Scientist: The target is a bacterial addiction module toxin of the HicA family: MAGVTARKLCVALERHDFVFRRQAGSHWIFFRAADKRRVTVPMHPGDLHISTLHSILKQAGLSLGDI

The starting binder is an antibody Fv, numbered sequentially along each chain: VH: EVQLVESGGGLVQPGGSLRLSCAASGFTFSKFSMNWVRQAPGKGLEWVGEIQPKSDGGTTHYAESVKGRFTISRDDSKNSLYLQMNSLKTEDTAVYYCARLPEAYSDSDDEDYKKEPWGQGTTVTVSS VL: DIVMTQTPLSLSVTPGQPASISCKSSQSLRALKSINLLNWVLQKPGQSPQRLIYEASNRDSGVPDRFSGSGSGTDFTLKISRVEAEDVGVYYCMQTLSGYTFGQGTKLEIK

Computed backbone of the complex, before any changes:
């Protein structure tokens, strides 16, 4: 299974109604108004660490299949 | 009512230290990034730094002019934001504001997420 | 770091006349979904700053419709169609894309 970049994750977040709010350092901050979930994505080159990816998906209320 | 109240300003000598506090009320403090903004006498606004919610790692970011000298912290149990200022210089003389800066967009229907409260400020004077 | 440059730094306006303030950023402020992360803030004399415009063109709640924001990318404008005495103060543009950065401010006075 191909790895997930921060950019690919951001696209998935937007498909699931998350809206980019701003950048803090190297992190992009997203918010979904319907359930007030706040998600922070580290925007580093390359694939996200699997533990980081799972943590972000949990914050977002999403699963790997939603990417 | 949403309120932010700064305290701890005063007169300090160059090279000294000072700790500012900001008491928050009327919103769920722990869910929001918090910011310090300063204004030197007769000058414009300058962002000093921010701290993220603990749920997002509690990371801090600073303006280049204060990096290494200033430290932002928060205590969510006390709804409080802090600014520790070390190695103070005369150019740090300013009114310091505690603020919640924009994170909400127009598609939020929660009024608390649309608010951007600022405190009234506390004055720091760095002078011999 | 994103640098914000405002012009003019000072305006003196006859009541009822228009005013226009320019703000330029060193980098595009256009975020995903073409949202421009630029705010306009007013600091009235003796008061804390308050937001007027968010996302370049949206008026905040309670802001009169004589205030309008426009622009995208790196070039932004705040216009006041008819300046009133209560509009005096210092206007700042502020980028919110990466950290926060204010312009130098534009002091609006009534002549």
């Amino acid at each position: 299974m191909a790895g997930v970049t921060a950019r690919k994750l951001c696209v998935a977040l937007e498909r699931h109604d998350f809206v980019f709010r701003r950048q803090a350092g190297s992190h992009w901050i997203f918010f979904r108004a319907a359930d007030k979930r706040r998600v922070t994505v580290p925007m580093h080159p390359g694939d996200l660490h699997i533990s980081t990816l799972h943590s972000i998906l949990k914050q977002a209320g999403l699963s790997l299949g939603d990417i | 009512e949403v309120q932010l109240v700064e305290s701890g300003g005063g007169l300090v000598q160059p090279g000294g230290s000072l700790r500012l506090s900001c008491a928050a009320s009327g919103f769920t403090f722990s869910k929001f990034s918090m910011n310090w903004v300063r204004q030197a006498p007769g000058k414009g606004l300058e962002w000093v730094g921010e701290i993220q919610p603990k749920s997002d790692g509690g990371t801090t970011h600073y303006a280049e002019s204060v990096k290494g000298r200033f430290t932002i912290s928060r205590d969510d149990s006390k709804n409080s934001l802090y600014l520790q200022m070390n190695s103070l210089k005369t150019e740090d003389t300013a009114v310091y504001y505690c603020a919640r800066l924009p994170e909400a967009y127009s598609d939020s229907d929660d009024e608390d997420y649309k608010k951007e409260p600022w405190g009234q400020g506390t004055t720091v004077t760095v002078s011999s | 770091d994103i640098v914000m440059t405002q012009t003019p730094l000072s305006l003196s306006v006859t009541p009822g006349q228009p005013a226009s303030i320019s703000c330029k950023s060193s980098q595009s402020l256009r975020a995903l979904k073409s949202i421009n992360l630029l705010n306009w803030v007013l600091q009235k004399p003796g008061q804390s700053p308050q937001r007027l415009i968010y996302e370049a063109s949206n008026r905040d709640s309670g802001v009169p419709d004589r205030f309008s924001g426009s622009g995208s990318g790196t070039d932004f404008t705040l216009k006041i169609s008819r300046v009133e005495a209560e509009d005096v103060g210092v206007y700042y543009c502020m980028q919110t894309l990466s950290g926060y950065t204010f312009g130098q401010g534009t002091k609006l006075e009534i002549k």

How does it sit?

Colleague: It has no reliable placement, so its contacts are unknown. All structures and binding effects here, however plausible, are computed rather than measured. This design is our baseline, and only a mutant predicted to bind better replaces a baseline.

Scientist: Does heavy-chain Glu103Met, in CDR-H3, leave predicted affinity intact?

Colleague: No, predicted affinity drops. A negative charge gives way to a flexible hydrophobic side chain, but no dependable contacts explain the loss.

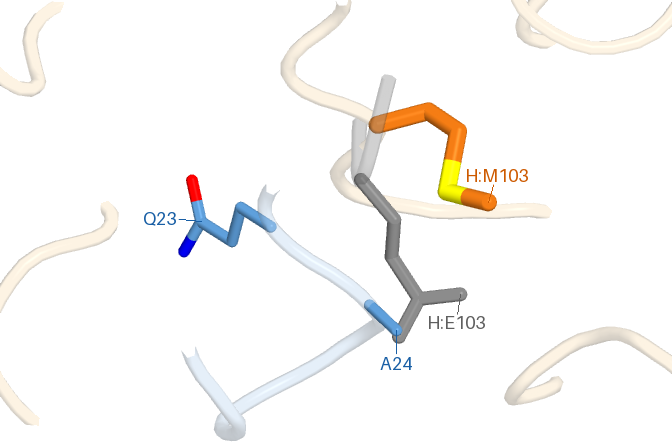
Heavy-chain Glu103Met is overlaid near target Gln23 and Ala24, with the old side chain gray, the new orange and target residues blue. Here and below, any dashes link polar atoms that lie close in one sampled model; the text counts only contacts that most of the models share.

Scientist: Comment on whether heavy-chain Gln52Glu + light-chain Tyr100Ile, in CDR-H2 and CDR-L3, favours or disfavours binding.

Colleague: It disfavours predicted binding. Adding an acid and removing an aromatic ring leaves the placement unresolved.

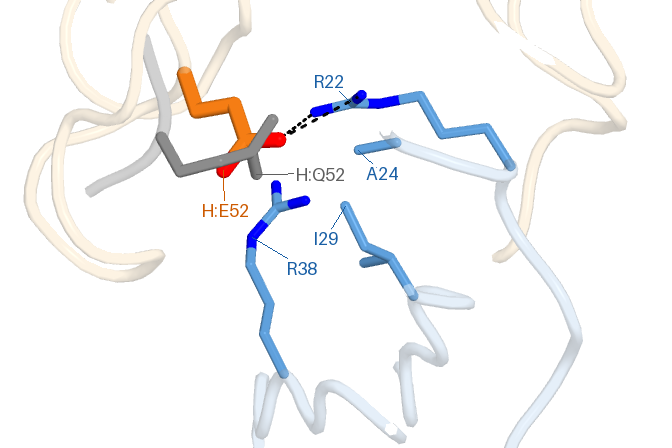
Heavy-chain Gln52Glu is shown with target Arg22, Ala24, Ile29 and Arg38.

Scientist: Can you tell me whether heavy-chain Ser33Thr + Gln52Trp + light-chain Tyr100Arg, spanning CDR-H1, CDR-H2 and CDR-L3, improves or worsens binding?

Colleague: Worsens it, by prediction. The extra bulk and positive charge bring no settled interface.

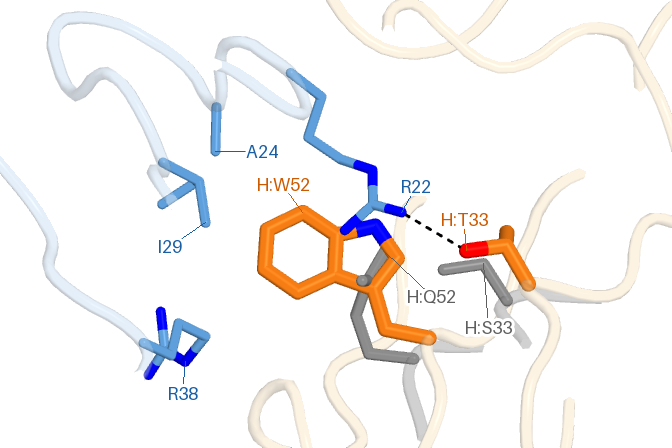
Heavy-chain Ser33Thr + Gln52Trp is overlaid near target Arg22 and Arg38.

Scientist: Rate light-chain Gly99Thr, in CDR-L3, as positive, negative or null for affinity.

Colleague: Negative, the prediction suggests. Branched threonine may restrict the loop's backbone, though no trustworthy contacts support that guess.

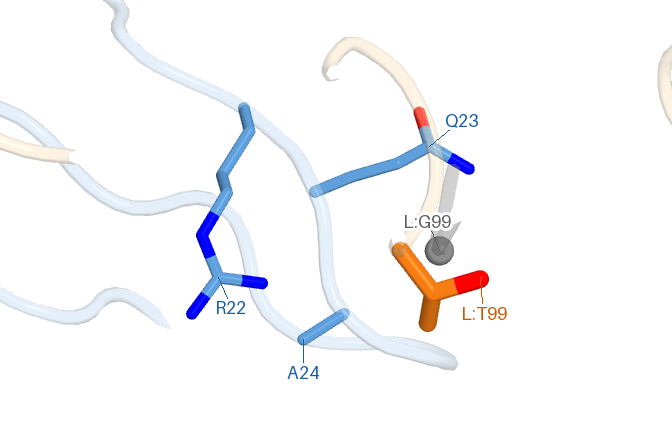
Light-chain Gly99Thr is shown with target Arg22, Gln23 and Ala24.

Scientist: Does heavy-chain Glu50Trp + Tyr105Leu + Tyr113Trp, in CDR-H2 and CDR-H3, leave affinity intact?

Colleague: No, computed affinity falls. The loops become more hydrophobic, yet the binder still finds no definite position.

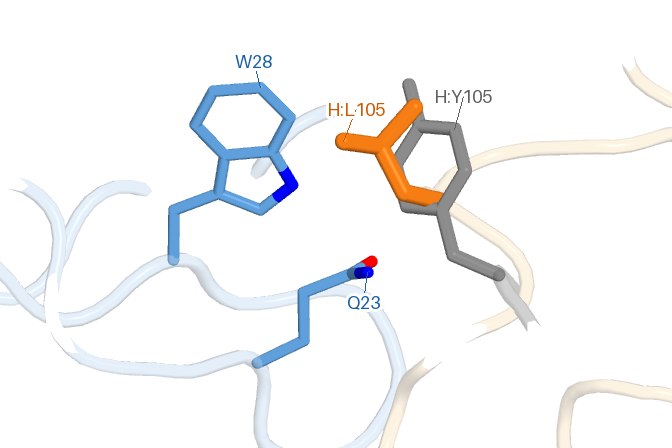
Heavy-chain Tyr105Leu is overlaid near target Gln23 and Trp28.

Scientist: Does light-chain Ile35Asp + Leu37Val + Leu97Ile, in CDR-L1 and CDR-L3, favour or disfavour binding?

Colleague: It disfavours modelled binding. One hydrophobic residue turns acidic and two change shape, but with the placement uncertain, so is the cause.

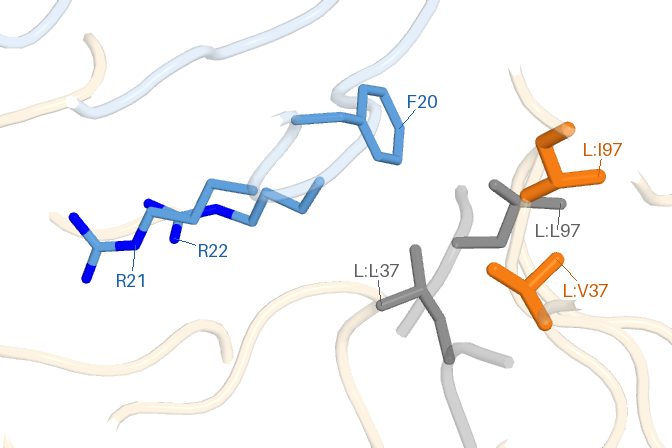
Light-chain Leu37Val + Leu97Ile is shown with target Phe20, Arg21 and Arg22.

Scientist: Does heavy-chain Ser33Glu + light-chain Ala31Glu + Ile35Tyr, in CDR-H1 and CDR-L1, improve or worsen binding?

Colleague: It improves predicted binding and becomes the baseline, now with a defined pose. Heavy-chain Glu33 forms a salt bridge with target Arg22, on a strand. Light-chain Glu31 pairs with Arg7 on a target helix and rests against target Phe20 and Trp28, while light-chain Tyr35 makes no consistent contact. Matching acids to arginines plausibly anchors the binder, although no swap can be credited alone.

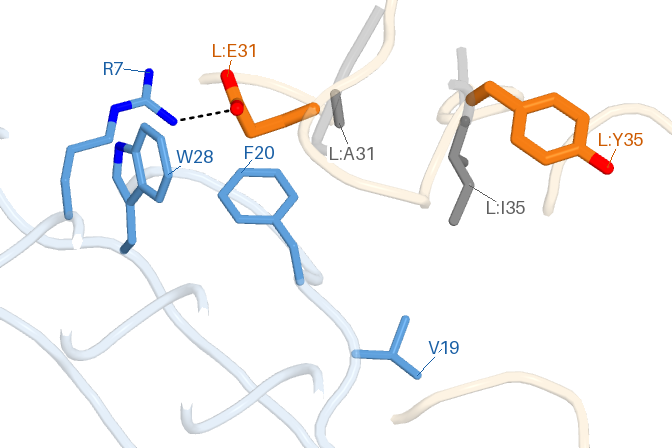
Light-chain Ala31Glu + Ile35Tyr is shown with target Arg7, Val19, Phe20 and Trp28.

Scientist: How would you rate heavy-chain Glu50Phe + light-chain Glu31Tyr?

Colleague: Here heavy-chain Glu50 pairs with target Arg22, and light-chain Glu31 with target Arg7. The prediction is strongly negative, and the pose becomes unreliable. Neutral rings probably cannot stand in for those charge pairs.

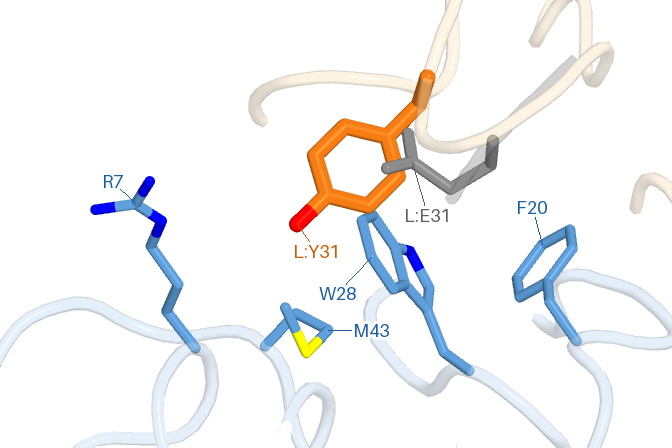
Light-chain Glu31Tyr is shown with target Arg7, Phe20 and Trp28.

Scientist: Light-chain Lys33, in CDR-L1, lies against Glu14 on the target helix and hydrogen-bonds to it through the backbone. Does Lys33His leave affinity intact?

Colleague: No, predicted affinity actually increases, making this the baseline. Histidine keeps the backbone bond and adds another hydrogen bond to target Glu14. Its compact polar ring may fit there better than flexible lysine. The gain comes even though light-chain Glu31 loses its bridge to target Arg7.

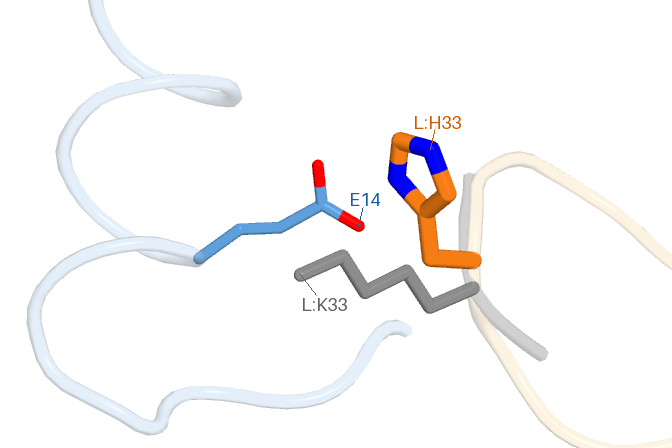
Light-chain Lys33His is shown with target Glu14.

Scientist: Comment on whether heavy-chain Ala104Val + Tyr105Ser favours or disfavours binding.

Colleague: In CDR-H3, Ala104 grazes target Arg21, while Tyr105 lies against target Phe31, Ala33 and Lys36. The pair disfavours predicted binding. Valine gains a backbone hydrogen bond to target Arg21 and contact with Phe31, but serine only brushes Arg21, and heavy-chain Asp107 loses its salt bridge to target Lys36. The losses may outweigh the gains.

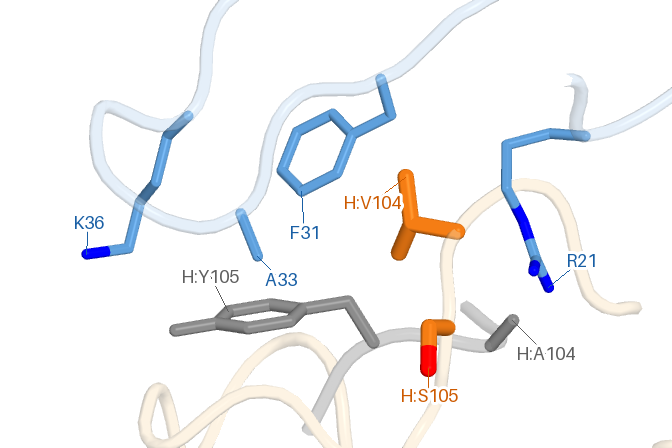
Heavy-chain Ala104Val + Tyr105Ser is shown with target Arg21, Phe31, Ala33 and Lys36.

Scientist: Light-chain Gly99 hardly reaches target Arg22 and Gln23. Can you tell me whether Gly99Asn improves or worsens binding?

Colleague: Neither; the prediction looks neutral, so glycine stays. Asparagine makes the same marginal contacts, its amide apparently finding no partner on the target.

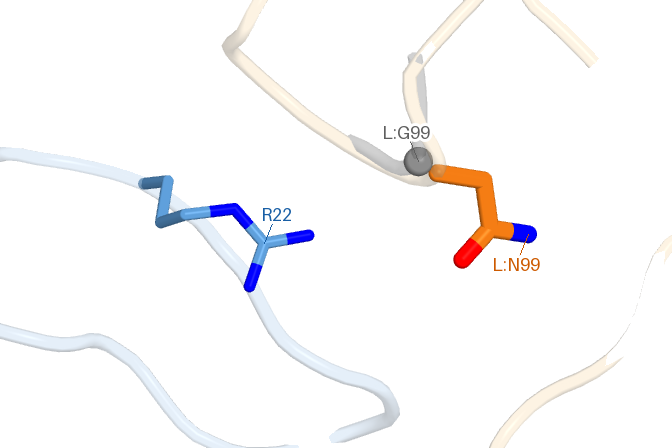
Light-chain Gly99Asn is shown with target Arg22.

Scientist: Rate light-chain His33Lys + Tyr100Glu for affinity.

Colleague: The histidine hydrogen-bonds to target Glu14, and the tyrosine both leans on and hydrogen-bonds to target Arg22. The computed effect is strongly negative, with no dependable pose left. An earlier baseline held its pose with that lysine, which points to Tyr100Glu. An acid near arginine is apparently no substitute for this ring and hydroxyl.

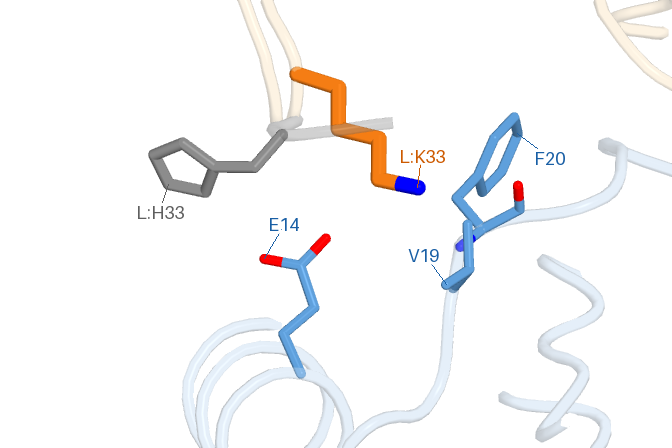
Light-chain His33Lys is shown with target Glu14, Val19 and Phe20.

Scientist: Does heavy-chain Asp56Glu + light-chain Leu37Trp leave affinity intact?

Colleague: The aspartate, in CDR-H2, pairs with target Arg38 and hydrogen-bonds to target Thr40; the leucine touches target Phe20 and Arg21. No, predicted affinity drops sharply, and the placement turns uncertain. Both side chains grow, so a longer acid could misalign the polar contacts, or tryptophan could crowd the target strand.

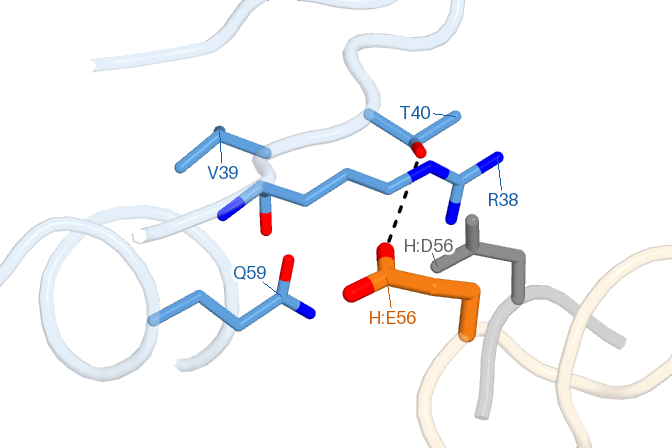
Heavy-chain Asp56Glu is shown with target Arg38 and Thr40.

Scientist: Does heavy-chain Tyr105Ser + light-chain Leu97Tyr favour or disfavour binding?

Colleague: Heavy-chain Tyr105 covers target Phe31, Ala33 and Lys36. Light-chain Leu97 touches target Phe20 and shares a backbone-to-backbone hydrogen bond with target Gln23. The pair favours predicted binding and becomes the baseline.

Light-chain Tyr97 keeps those contacts and also rests against target Gln23, while heavy-chain Ser105 just skims target Arg21. In the heavy chain, Glu33 gains a salt bridge to target Arg38, Leu101 meets target Arg22, and Glu103 meets target Phe31. Lost are heavy-chain Gln52's contact with target Ala24, heavy-chain Asp107's bridge to target Lys36, and light-chain Leu37's contact with target Arg21.

The broader ring and resettled loops may explain the gain. Since the same serine accompanies a loss when paired with Ala104Val, its own contribution is unclear.

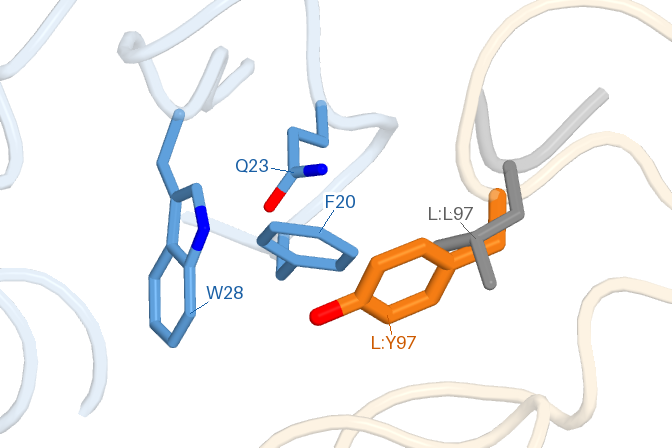
Light-chain Leu97Tyr is shown with target Phe20, Gln23 and Trp28.

Scientist: Does heavy-chain Glu33Leu + Gln52Leu + light-chain Tyr35Ile improve or worsen binding?

Colleague: The glutamate bridges target Arg22 and Arg38, the glutamine hydrogen-bonds to Arg38, and the tyrosine now touches target Val19. The mutant greatly worsens predicted binding. Heavy-chain Leu33 merely rests on target Arg22, and the other two replacements make only glancing contacts. Light-chain Tyr100 regains a hydrogen bond to target Arg22, but heavy-chain packing loosens elsewhere. Depriving the arginines of polar partners is the likely cost.

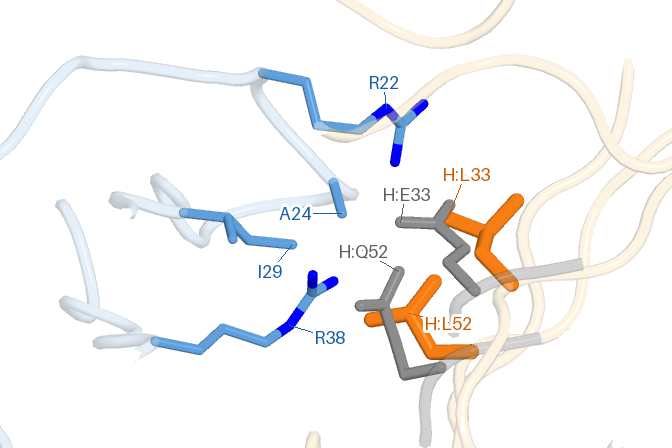
Heavy-chain Glu33Leu + Gln52Leu is shown with target Arg22, Ala24, Ile29 and Arg38.

Scientist: Rate heavy-chain Glu103Arg + Tyr113Asp as positive, negative or null.

Colleague: Both original residues touch target Phe31; the glutamate also pairs with target Arg38, and the tyrosine meets target Lys36. Strongly negative, by prediction, with no clear pose remaining. The new arginine may repel Arg38, while aspartate offers little surface for Phe31.

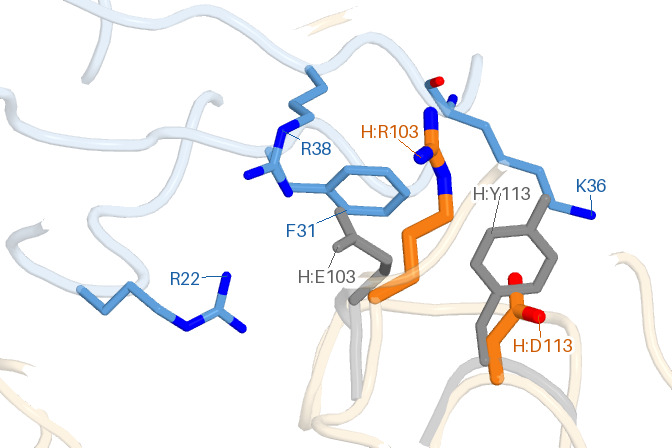
Heavy-chain Glu103Arg + Tyr113Asp is overlaid on the baseline pose near target Phe31, Lys36 and Arg38.

Scientist: Does heavy-chain Glu50Pro + light-chain Tyr35Thr leave affinity intact?

Colleague: This glutamate now only grazes target Ala24, and the tyrosine sits against target Val19. No, modelled affinity falls steeply and the pose is no longer credible. Proline might distort the binder's backbone, or threonine might fall short of Val19; these modest contacts alone don't explain so large a drop.

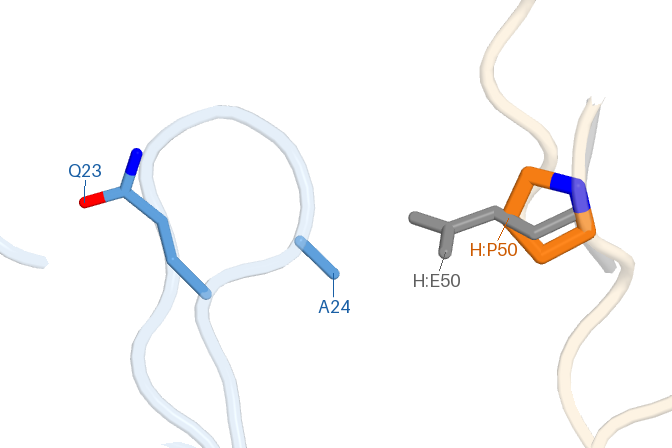
Heavy-chain Glu50Pro is overlaid on the baseline pose near target Gln23 and Ala24.

Scientist: Comment on whether heavy-chain Glu50Tyr + Ser105Asp + light-chain Tyr97Asp favours or disfavours binding.

Colleague: The heavy-chain residues brush target Ala24 and Arg21 respectively, while light-chain Tyr97 lies against target Phe20 and Gln23. The mutant strongly disfavours predicted binding and has no reliable placement. Trading a ring for a charge beside Phe20 is a plausible cause, though the other swaps may contribute.

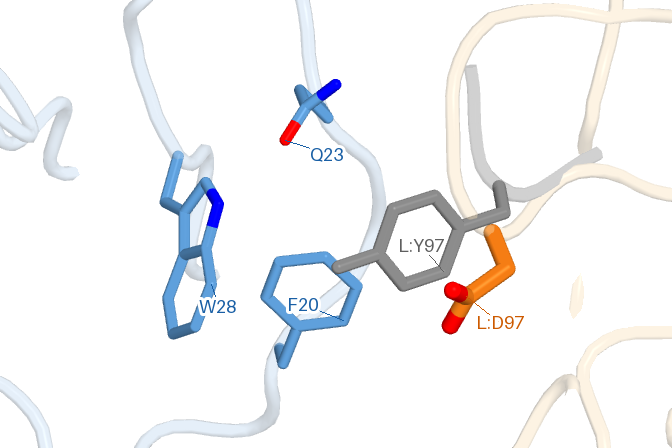
Light-chain Tyr97Asp is overlaid on the baseline pose near target Phe20, Gln23 and Trp28.

Scientist: Which design is best overall?

Colleague: The one carrying heavy-chain Ser33Glu + Tyr105Ser and light-chain Ala31Glu + Lys33His + Ile35Tyr + Leu97Tyr: VH: EVQLVESGGGLVQPGGSLRLSCAASGFTFSKFEMNWVRQAPGKGLEWVGEIQPKSDGGTTHYAESVKGRFTISRDDSKNSLYLQMNSLKTEDTAVYYCARLPEASSDSDDEDYKKEPWGQGTTVTVSS VL: DIVMTQTPLSLSVTPGQPASISCKSSQSLRELHSYNLLNWVLQKPGQSPQRLIYEASNRDSGVPDRFSGSGSGTDFTLKISRVEAEDVGVYYCMQTYSGYTFGQGTKLEIK

It is predicted to bind far better than the start, with moderate confidence in its interface.

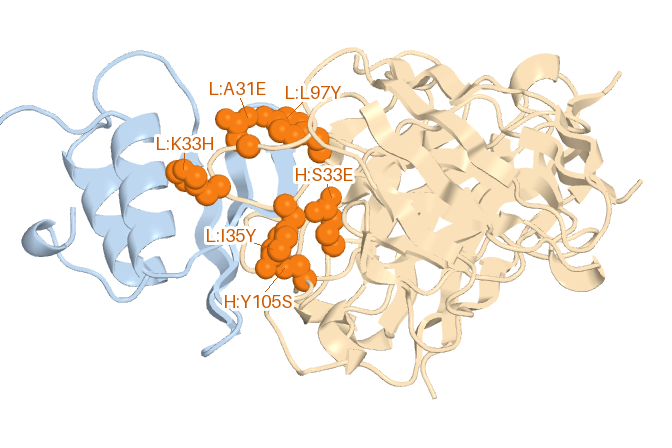
The final complex shows the target in pale blue, the binder in pale orange and the changed side chains as orange spheres.

Scientist: What does this target want from a binder?

Colleague: The predictions favour acids facing its basic residues. In the heavy chain, Glu33 pairs with target Arg22 and Arg38, Asp56 and Glu103 with target Arg38, and Asp110 with target Lys36. In the light chain, Glu55 pairs with target Arg21, and Glu31 again reaches target Arg7. Hydrogen bonds complete the polar network, from heavy-chain Gln52 to target Arg38 and light-chain His33 to target Glu14.

They also favour aromatic or hydrophobic cover: light-chain Tyr97 and Leu37 on target Phe20, light-chain Leu32 on target Trp28 and Phe30, light-chain Tyr35 on target Val19, and heavy-chain Tyr113 on target Phe31.

Although most evidence comes from combined swaps, the predictions argue against neutralising or reversing the paired acids, replacing heavy-chain Glu50, or enlarging heavy-chain Asp56 and light-chain Leu37 together. Nor do they favour acids everywhere: light-chain Tyr97 and Tyr100 and heavy-chain Tyr113 look better left as tyrosines.